# Fitting a nanobody to an anti-sigma F factor antagonist

The surface this nanobody covers on the clostridial anti-sigma F factor antagonist is formed by helices and their neighboring loops. Leucines and isoleucines sit among small serines and glycines, with charged side chains nearby.

Target sequence: MALQLEKRDRSLIAFIDGELDHHCAASIRETLDSAYQQAQIKNLILDFSKLTFMDSSGIGVIIGRYKMVQAGKGKMLITGISANVLRLLTLSGIHKIIPIVNNVETALKTV

Starting nanobody: DVQLQASGGGSVQAGGSLRLSCVASQNNISNYFLGWYRQVPGSQRERVALIISEYTFYAGSVEGRFTISRDNAKNSIYLQMNNLKPEDSAVYYCRAFNVGDYWGQGTQVTVSS

In silico complex, binder last:
């Protein structure tokens, strides 16, 4: 699992490569929280284009970051989703509260 | 495979309480999405409560009255049902899903007015 971060304007963009599961959830959470707390960051974009697997711990990371971004009046979006990950987001109901768009450039135009 | 065994159903008067249990016999469920669903005859099965990691979610009709919980050491999921109403009468099913999707066999809850 690899995590790459970019900042564009007031948005933090996180590219997650590999698996987002109980083995890495705590580390991902800590890294995202530290980067998000920078002074000008409002929005969070998660790119899942290279994400191959997610479990309930991974969805927990998403929910926790949604609550954090919402508390700061920012926007959170997910991009690059696969059919398998969409199934989990749909079954959990998360797709109804976090917008899913095709790619990072579309997400940046939405924030 | 996960095998789920639901229990704890029964008959109670309106305003009463029940605690449902669901035991997974063969696998660790700590990383699964865990839920309770209910169904009355002639209707679709509806979600009552869901656990995702440390977060819980409830149907609006039961929020404040029902509490879902789990005990990972016992491979068990619970539904504490308080202030029961006749409209809560249904067969209650536990569910665990991730890659696989597993259901308990159901336990009947009957609430009389």
């Amino acid at each position: 699992m690899a995590l790459q971060l970019e900042k564009r304007d007031r948005s933090l963009i996180a590219f997650i490569d590999g698996e987002l599961d109980h083995h890495c959830a705590a580390s991902i959470r800590e890294t995202l929280d530290s980067a998000y707390q920078q002074a000008q960051i409002k929005n969070l974009i998660l790119d899942f284009s290279k994400l191959t697997f997610m479990d309930s711990s991974g969805i927990g990371v998403i929910i926790g970051r949604y609550k954090m971004v919402q508390a700061g009046k920012g926007k959170m979006l997910i991009t690059g989703i696969s059919a398998n990950v969409l199934r989990l987001l749909t079954l959990s109901g998360i797709h109804k509260i976090i917008p899913i768009v095709n790619n990072v450039e579309t997400a940046l135009k939405t924030v | 495979d996960v095998q789920l065994q639901a229990s704890g159903g029964g008959s109670v008067q309106a305003g009463g309480s029940l605690r449902l249990s669901c035991v997974a016999s063969q696998n660790n469920i700590s990383n699964y999405f865990l839920g309770w669903y209910r169904q009355v005859p002639g209707s679709q099965r509806e979600r009552v409560a869901l656990i995702i990691s440390e977060y819980t979610f409830y149907a609006g009709s039961v929020e404040g009255r029902f509490t879902i919980s789990r005990d990972n050491a016992k491979n068990s999921i619970y539904l504490q049902m308080n202030n029961l109403k006749p409209e809560d009468s249904a067969v209650y099913y536990c569910r665990a899903f991730n890659v696989g999707d597993y259901w308990g066999q159901g336990t009947q809850v009957t609430v009389s007015s």

All structures and effects here come from comparing computed predictions, not from measurements. Residues are numbered sequentially along each chain, without an antibody scheme.

At the start, the binder's CDR1 loop meets target His22 and Ser56, CDR2 lies along the helix carrying target Ile59 and Ile63, and CDR3 reaches target Asp55, Arg87 and Leu91. Each candidate is built on the best design so far and compared with it.

## Candidate 1: Phe33→Ser/Leu50→Glu

Predicted binding after Phe33→Ser/Leu50→Glu is greatly reduced. In the starting binder, CDR1's Phe33 rests against target Asp55, Ser56, Ile59, Leu88 and Ser92, and CDR2's Leu50 also meets target Ser92. The variant has no reliable bound arrangement. Removing a hydrophobic ring and adding a charge nearby plausibly suits this partly greasy patch poorly. The starting design stays.

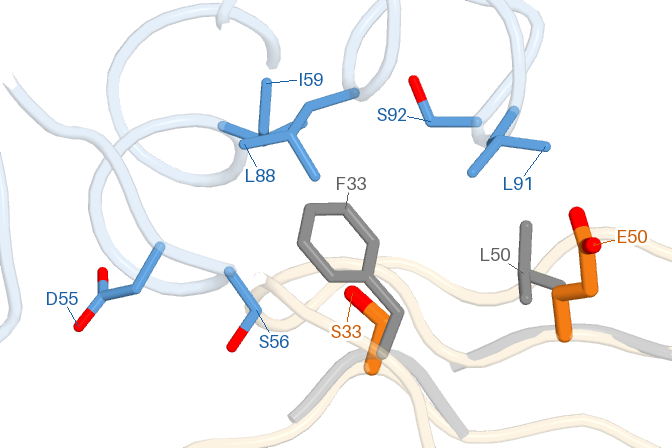
Phe33→Ser/Leu50→Glu laid onto the earlier pose near target Ile59, Leu88 and Ser92, with old side chains gray, new ones orange and target residues blue. Each close-up shows one of several predicted models, with close polar atoms joined by dashes; the description keeps to bonds found in a majority of the models.

## Candidate 2: Tyr32→Met/Val99→Phe

The predicted consequence of Tyr32→Met/Val99→Phe is stronger binding. In CDR3, Val99 only grazes target Phe53 and Arg87, whereas Phe99 settles against target Phe53, Asn84 and Leu88. In CDR1, Met32 keeps tyrosine's backbone hydrogen bond to target Ser56. Binder Arg95 also ends up near target Arg87, a potentially repulsive pairing.

The larger ring's packing is the likeliest source of the gain, although the edits are not tested separately. Both carry forward.

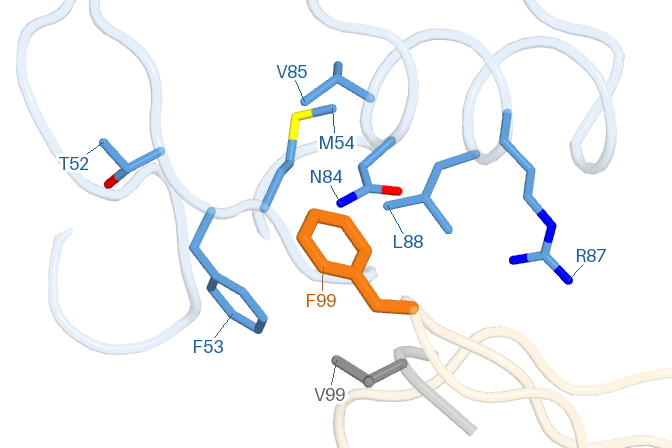
Val99→Phe beside target Phe53, Asn84, Arg87 and Leu88.

## Candidate 3: Phe33→Leu

Phe33→Leu is expected to leave the binder holding the target much more tightly. Leu33 keeps the ring's contacts with target Ser56 and Leu88 but gives up Asp55, Ile59 and Ser92.

The surroundings shift too. Binder Ser53 gains a backbone hydrogen bond to target Ser56, while binder Asn98 and Phe99 reach target Phe53 and Thr52, respectively. In exchange, binder Asn31 and Asn98 each lose a backbone hydrogen bond, and binder Ile52 leaves target Ser56.

This lone edit earns the credit and is kept. A smaller side chain that is still hydrophobic may let the neighboring loops seat better.

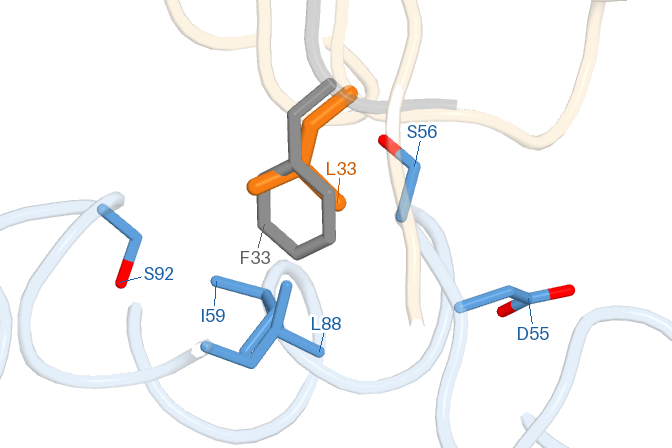
Phe33→Leu among target Asp55, Ser56, Ile59, Leu88 and Ser92.

## Candidate 4: Asn31→Ser/Phe99→Ser/Asp101→Gln

Introducing Asn31→Ser/Phe99→Ser/Asp101→Gln sharply lowers predicted affinity. Beforehand, CDR1's Asn31 touches target His22, and CDR3's Asp101 forms a salt bridge with target Arg87. The variant cannot be placed with confidence. Neutral glutamine cannot make that bridge, and serine at 99 lacks the ring that meets target Phe53 and Leu88, so either loss could matter.

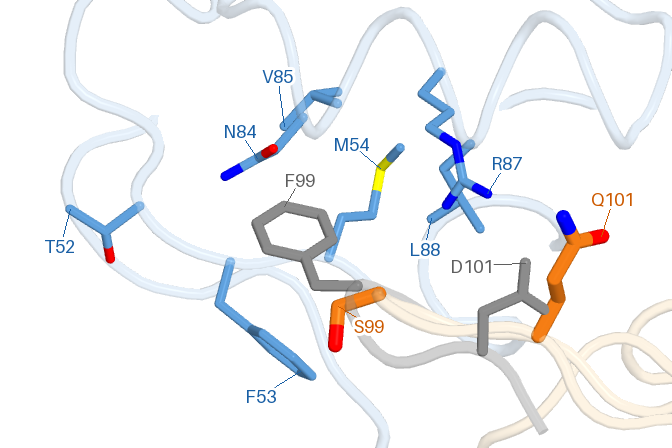
Phe99→Ser/Asp101→Gln near target Phe53, Arg87 and Leu88.

## Candidate 5: Leu33→Gln/Arg95→Thr/Phe99→Leu

With Leu33→Gln/Arg95→Thr/Phe99→Leu, modelled binding deteriorates badly relative to the best design so far. The nanobody sits differently: its residue 33 trades target Ser56 and Leu88 for Ser92, and CDR3's residue 95 leaves target Leu91 without finding a steady partner. Binder Leu99 meets target Arg87, Thr90 and Leu91, away from the phenylalanine's site. Removing the like-charge pairing at 95 apparently cannot offset these changes.

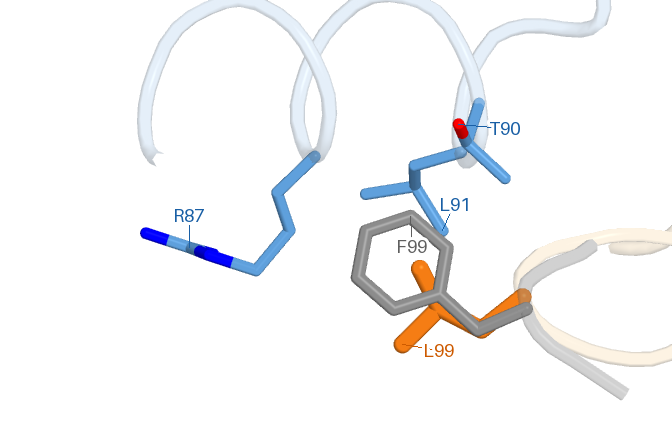
Phe99→Leu near target Arg87, Thr90 and Leu91, with the old binder laid onto the new pose.

## Candidate 6: Met32→Ile/Ser53→Glu/Asp101→Glu

In predicted binding, the Met32→Ile/Ser53→Glu/Asp101→Glu variant is severely impaired. Before the edits, binder Met32 brushes target Ser56, CDR2's Ser53 makes a backbone hydrogen bond to that same residue, and binder Asp101 pairs with target Arg87. No dependable complex emerges afterward. Glutamate may crowd the space at 53, or its extra length at 101 may misalign the salt bridge.

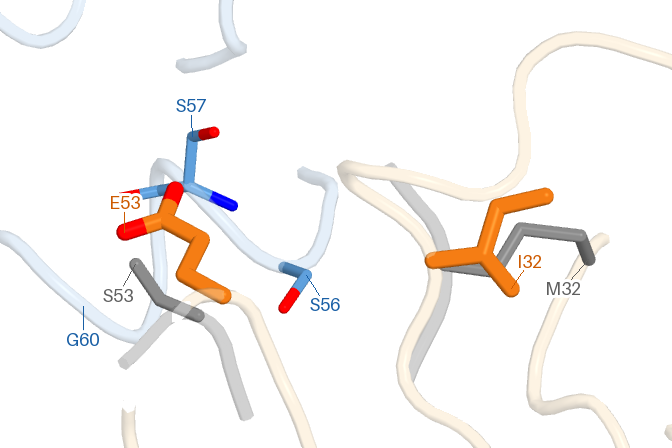
Ser53→Glu/Met32→Ile overlaid on the earlier pose near target Ser56, Ser57 and Gly60.

## Candidate 7: Tyr55→Phe/Phe97→Tyr/Phe99→Met

Binding after Tyr55→Phe/Phe97→Tyr/Phe99→Met is predicted to fall steeply. CDR2's Tyr55 normally lies across target Gly60, Ile63 and Lys67, while CDR3's Phe97 covers target Leu88 and Leu91. The edits remove a hydroxyl from the first ring, add one near the target leucines, and replace the ring at 99 with a flexible chain. The variant's placement is uncertain, and no single edit can be blamed.

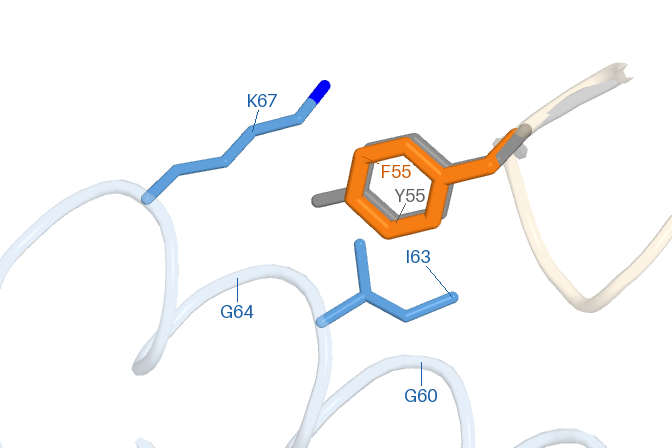
Tyr55→Phe beside target Gly60, Ile63, Gly64 and Lys67.

## Candidate 8: Tyr55→Phe/Arg95→Phe

The computed consequence of Tyr55→Phe/Arg95→Phe is much weaker binding. Binder Arg95 leans on target Leu91 close to the positive Arg87, so a neutral ring looks chemically reasonable, as does keeping a ring at binder position 55. Yet the variant finds no convincing pose. The earlier contacts do not explain this result.

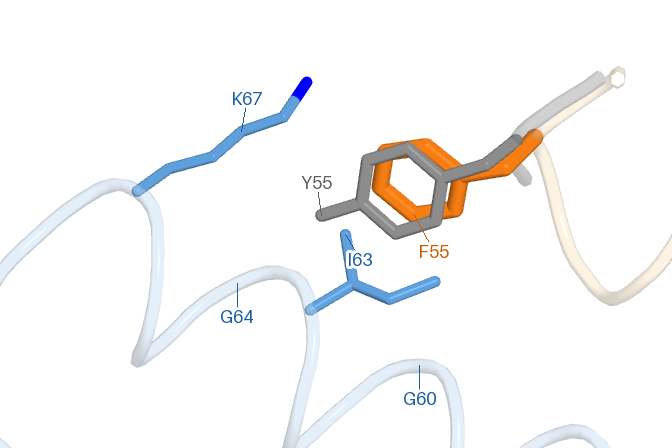
Tyr55→Phe superimposed on the earlier pose beside target Gly60, Ile63 and Lys67.

## Candidate 9: Arg95→Asn/Phe99→Tyr

Arg95→Asn/Phe99→Tyr is predicted to leave the binder far more loosely attached. There is no trustworthy pose from which to read new contacts. The shorter Asn95 may fail to reach target Leu91, while Tyr99 brings a hydroxyl to the site by target Phe53 and Leu88, where shedding its water could be costly.

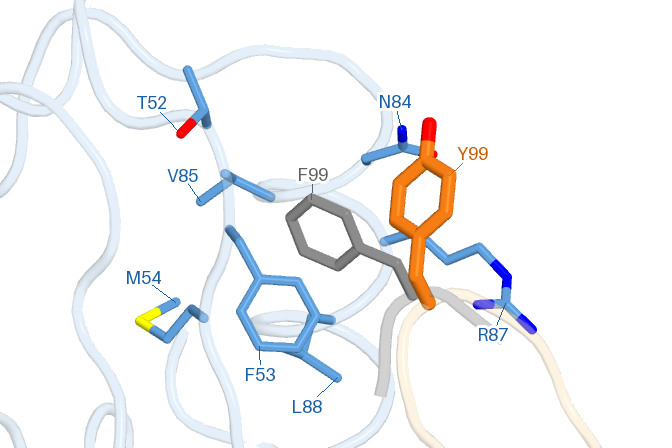
Phe99→Tyr laid onto the earlier pose near target Phe53, Asn84 and Leu88.

## Candidate 10: Ser53→Gly/Arg95→Tyr

Introducing Ser53→Gly/Arg95→Tyr greatly lowers expected affinity. The variant's position on the target is unresolved. Glycine can still form a backbone hydrogen bond like the one from binder Ser53 to target Ser56, but it may loosen CDR2. A rigid ring at binder position 95 may also fit against target Leu91 less readily than arginine's long, pliable chain.

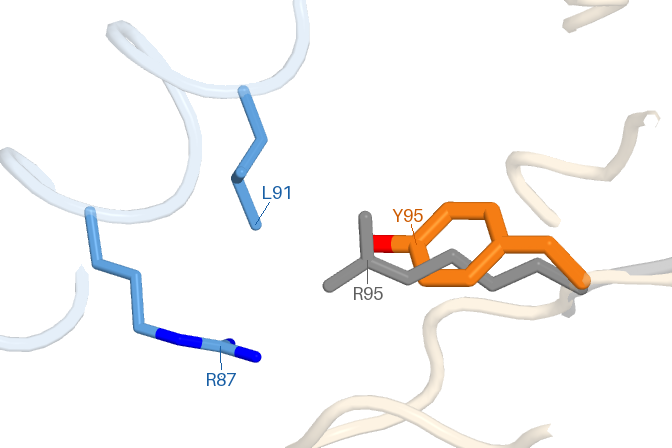
Arg95→Tyr overlaid on the earlier pose beside target Arg87 and Leu91.

## Candidate 11: Asn98→Asp/Phe99→Asn

With Asn98→Asp/Phe99→Asn, predicted binding deteriorates sharply against the best design so far, still candidate 3. Both original CDR3 residues touch target Phe53, and their replacements cannot be reliably located. Small, polar Asn99 is probably a poor substitute for an aromatic ring, though its effect cannot be separated from the new charge at 98.

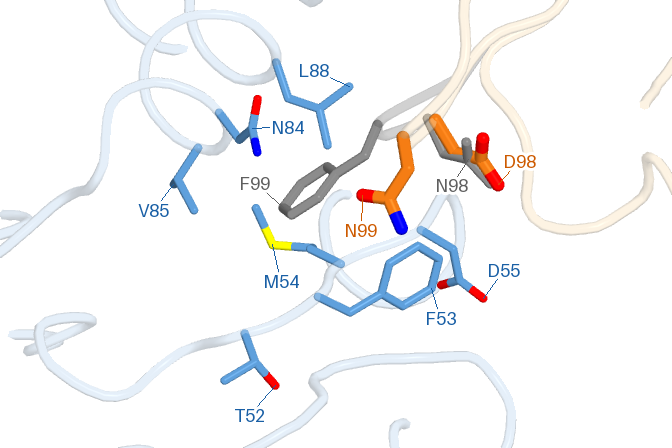
Asn98→Asp/Phe99→Asn set onto the earlier pose near target Phe53, Asp55 and Leu88.

## Candidate 12: Asn31→Ala/Tyr55→Trp/Phe97→Val

The Asn31→Ala/Tyr55→Trp/Phe97→Val variant is heavily impaired in modelled binding. Binder Trp55 keeps tyrosine's contacts, adds target Gly64 and hydrogen-bonds to the backbone of target Gly60. However, binder Ala31 trades target His22 for Asp55, and binder Val97 holds target Leu91 but loses Leu88.

Backbone hydrogen bonds rearrange, and the contacts gained in candidate 3 disappear. A richer fit at one position seemingly cannot compensate for losses elsewhere.

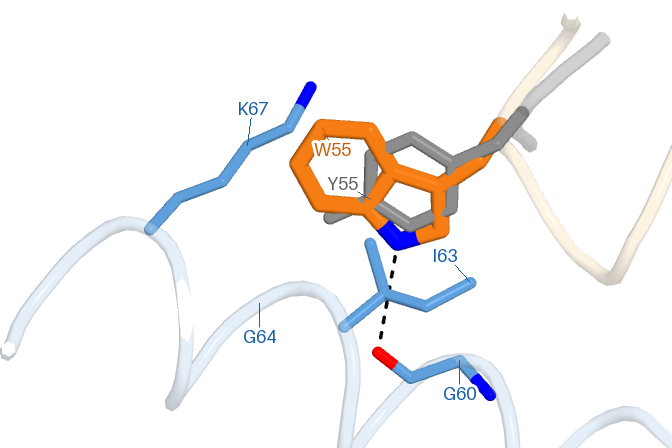
Tyr55→Trp against target Gly60, Ile63, Gly64 and Lys67.

## Candidate 13: Asn31→His/Asn98→Asp/Gly100→Arg

Predicted binding after Asn31→His/Asn98→Asp/Gly100→Arg is improved. Binder His31 preserves the packing with target His22 and the backbone-to-backbone hydrogen bond with target Ser56. In CDR3, Asp98 keeps target Phe53 and adds Asp55, while Arg100 skims target Phe53 where glycine had no lasting contact. Binder Leu33 picks up target Ser92, and binder Asp101 loses its packing against target Arg87 but retains the salt bridge.

These contacts do not clearly explain the gain, especially with aspartate meeting aspartate. All three edits carry forward.

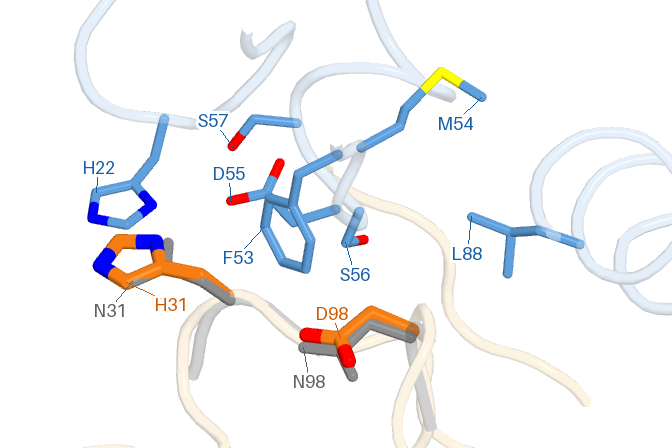
Asn98→Asp/Asn31→His near target His22, Phe53, Asp55 and Ser56.

## Candidate 14: His31→Asn/Phe99→Tyr

The expected consequence of His31→Asn/Phe99→Tyr is far weaker binding. Binder position 31 keeps the same contacts. Binder Tyr99 gains a hydrogen bond to the backbone of target Met54 but loses target Thr52 and Val85, and binder Asp98 slips off target Phe53.

Since earlier designs accommodate Asn31, suspicion falls on the tyrosine, though it is not isolated. Satisfying its hydroxyl may pull the ring out of its best packing.

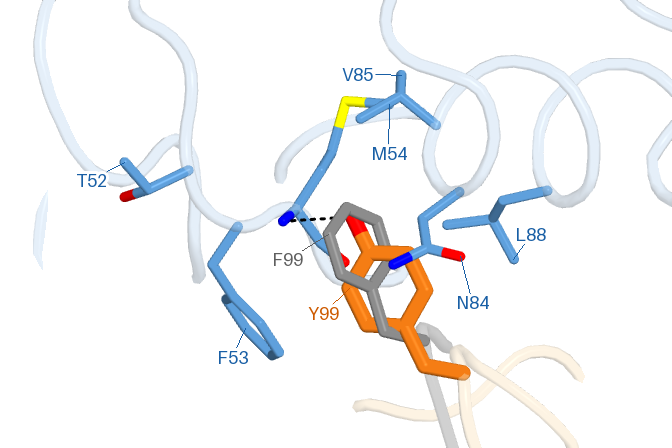
Phe99→Tyr among target Thr52, Phe53, Met54 and Val85.

## Candidate 15: Leu50→Tyr/Phe57→Tyr

Leu50→Tyr/Phe57→Tyr leaves the binder with a much looser predicted grip. In the unedited CDR2, Leu50 lightly contacts target Leu91 and Ser92, and Phe57 rests on target Ile63. The variant lacks a well-defined bound position. Extra bulk at 50, or a hydroxyl beside the target isoleucine, could be responsible.

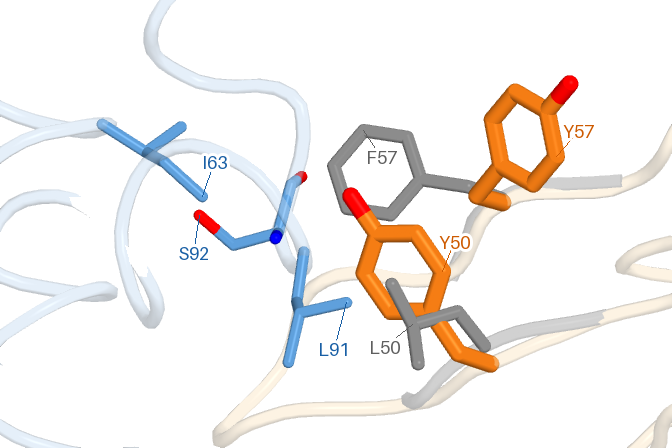
Leu50→Tyr/Phe57→Tyr overlaid on the earlier pose near target Ile63, Leu91 and Ser92.

## Candidate 16: Leu33→Glu/Leu50→Ala/Phe97→Ile

Introducing Leu33→Glu/Leu50→Ala/Phe97→Ile drastically lowers computed affinity. In the best design so far, Leu33 nestles among target Ser56, Ile59, Leu88 and Ser92, and binder Phe97 spans target Leu88 and Leu91. The new contacts are uncertain, but burying a charge here while shrinking two hydrophobic side chains is probably unfavorable.

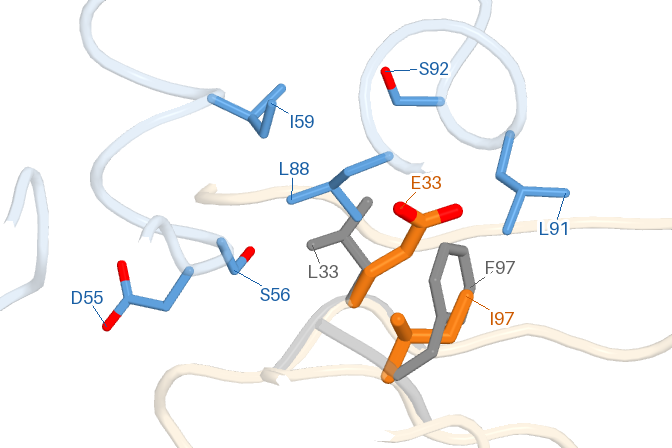
Leu33→Glu/Phe97→Ile laid onto the earlier pose near target Ile59, Leu88 and Leu91.

## Candidate 17: Leu50→Asp/Phe99→Gln

Relative to the best design so far, predicted binding with Leu50→Asp/Phe99→Gln deteriorates greatly. No credible bound arrangement appears. Binder Asp50 would put a charge beside target Leu91, and binder Gln99 would offer a polar amide to target Phe53, Val85 and Leu88. Both look like poor matches for nonpolar surfaces.

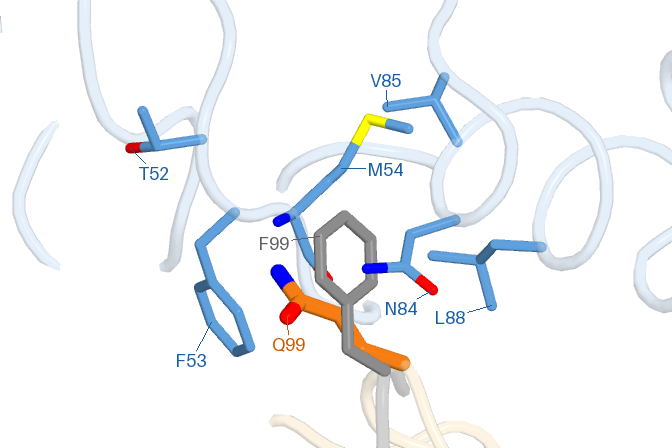
Phe99→Gln superimposed on the earlier pose near target Phe53, Val85 and Leu88.

## What this target wants from a binder

Candidate 13 is the best overall, with predicted binding far stronger than at the start. It carries Asn31→His/Tyr32→Met/Phe33→Leu/Asn98→Asp/Val99→Phe/Gly100→Arg.

Final sequence: DVQLQASGGGSVQAGGSLRLSCVASQNNISHMLLGWYRQVPGSQRERVALIISEYTFYAGSVEGRFTISRDNAKNSIYLQMNNLKPEDSAVYYCRAFDFRDYWGQGTQVTVSS

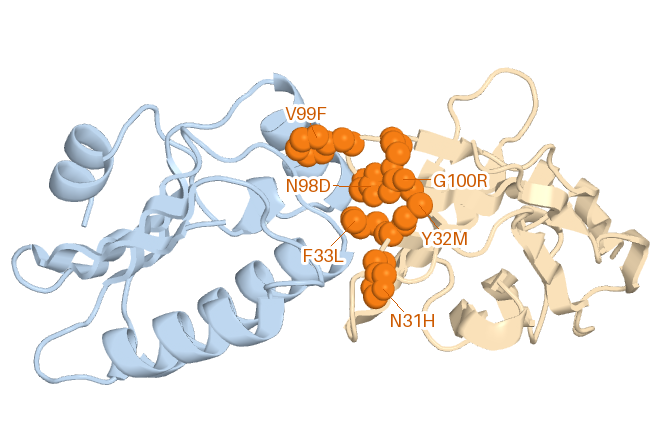
The whole final complex, with the target pale blue, the binder pale orange and side chains that differ from the start as orange spheres.

The predictions favor a well-fitted hydrophobic center. The clearest evidence is at binder position 33, facing target Ile59 and Leu88, where leucine does much better than phenylalanine. Other preferences are inferred from combined edits. They point to phenylalanine at 99 against target Phe53, Val85 and Leu88, and at 97 over target Leu88 and Leu91. Binder Ile52, Tyr55 and Phe57 complete the packing around target Ile63.

Around that center, the favored design keeps backbone hydrogen bonds from His31 and Ser53 to target Ser56, a hydrogen bond from framework Arg47 to the backbone of target Leu91, and a salt bridge from its Asp101 to target Arg87. It also keeps Arg95 despite the nearby like charge, and every candidate replacing it fares much worse.

The predictions disfavor combinations that put polar or charged side chains at binder position 33, replace Leu50, or alter the rings of Tyr55, Phe57, Phe97 and Phe99, even by a single hydroxyl.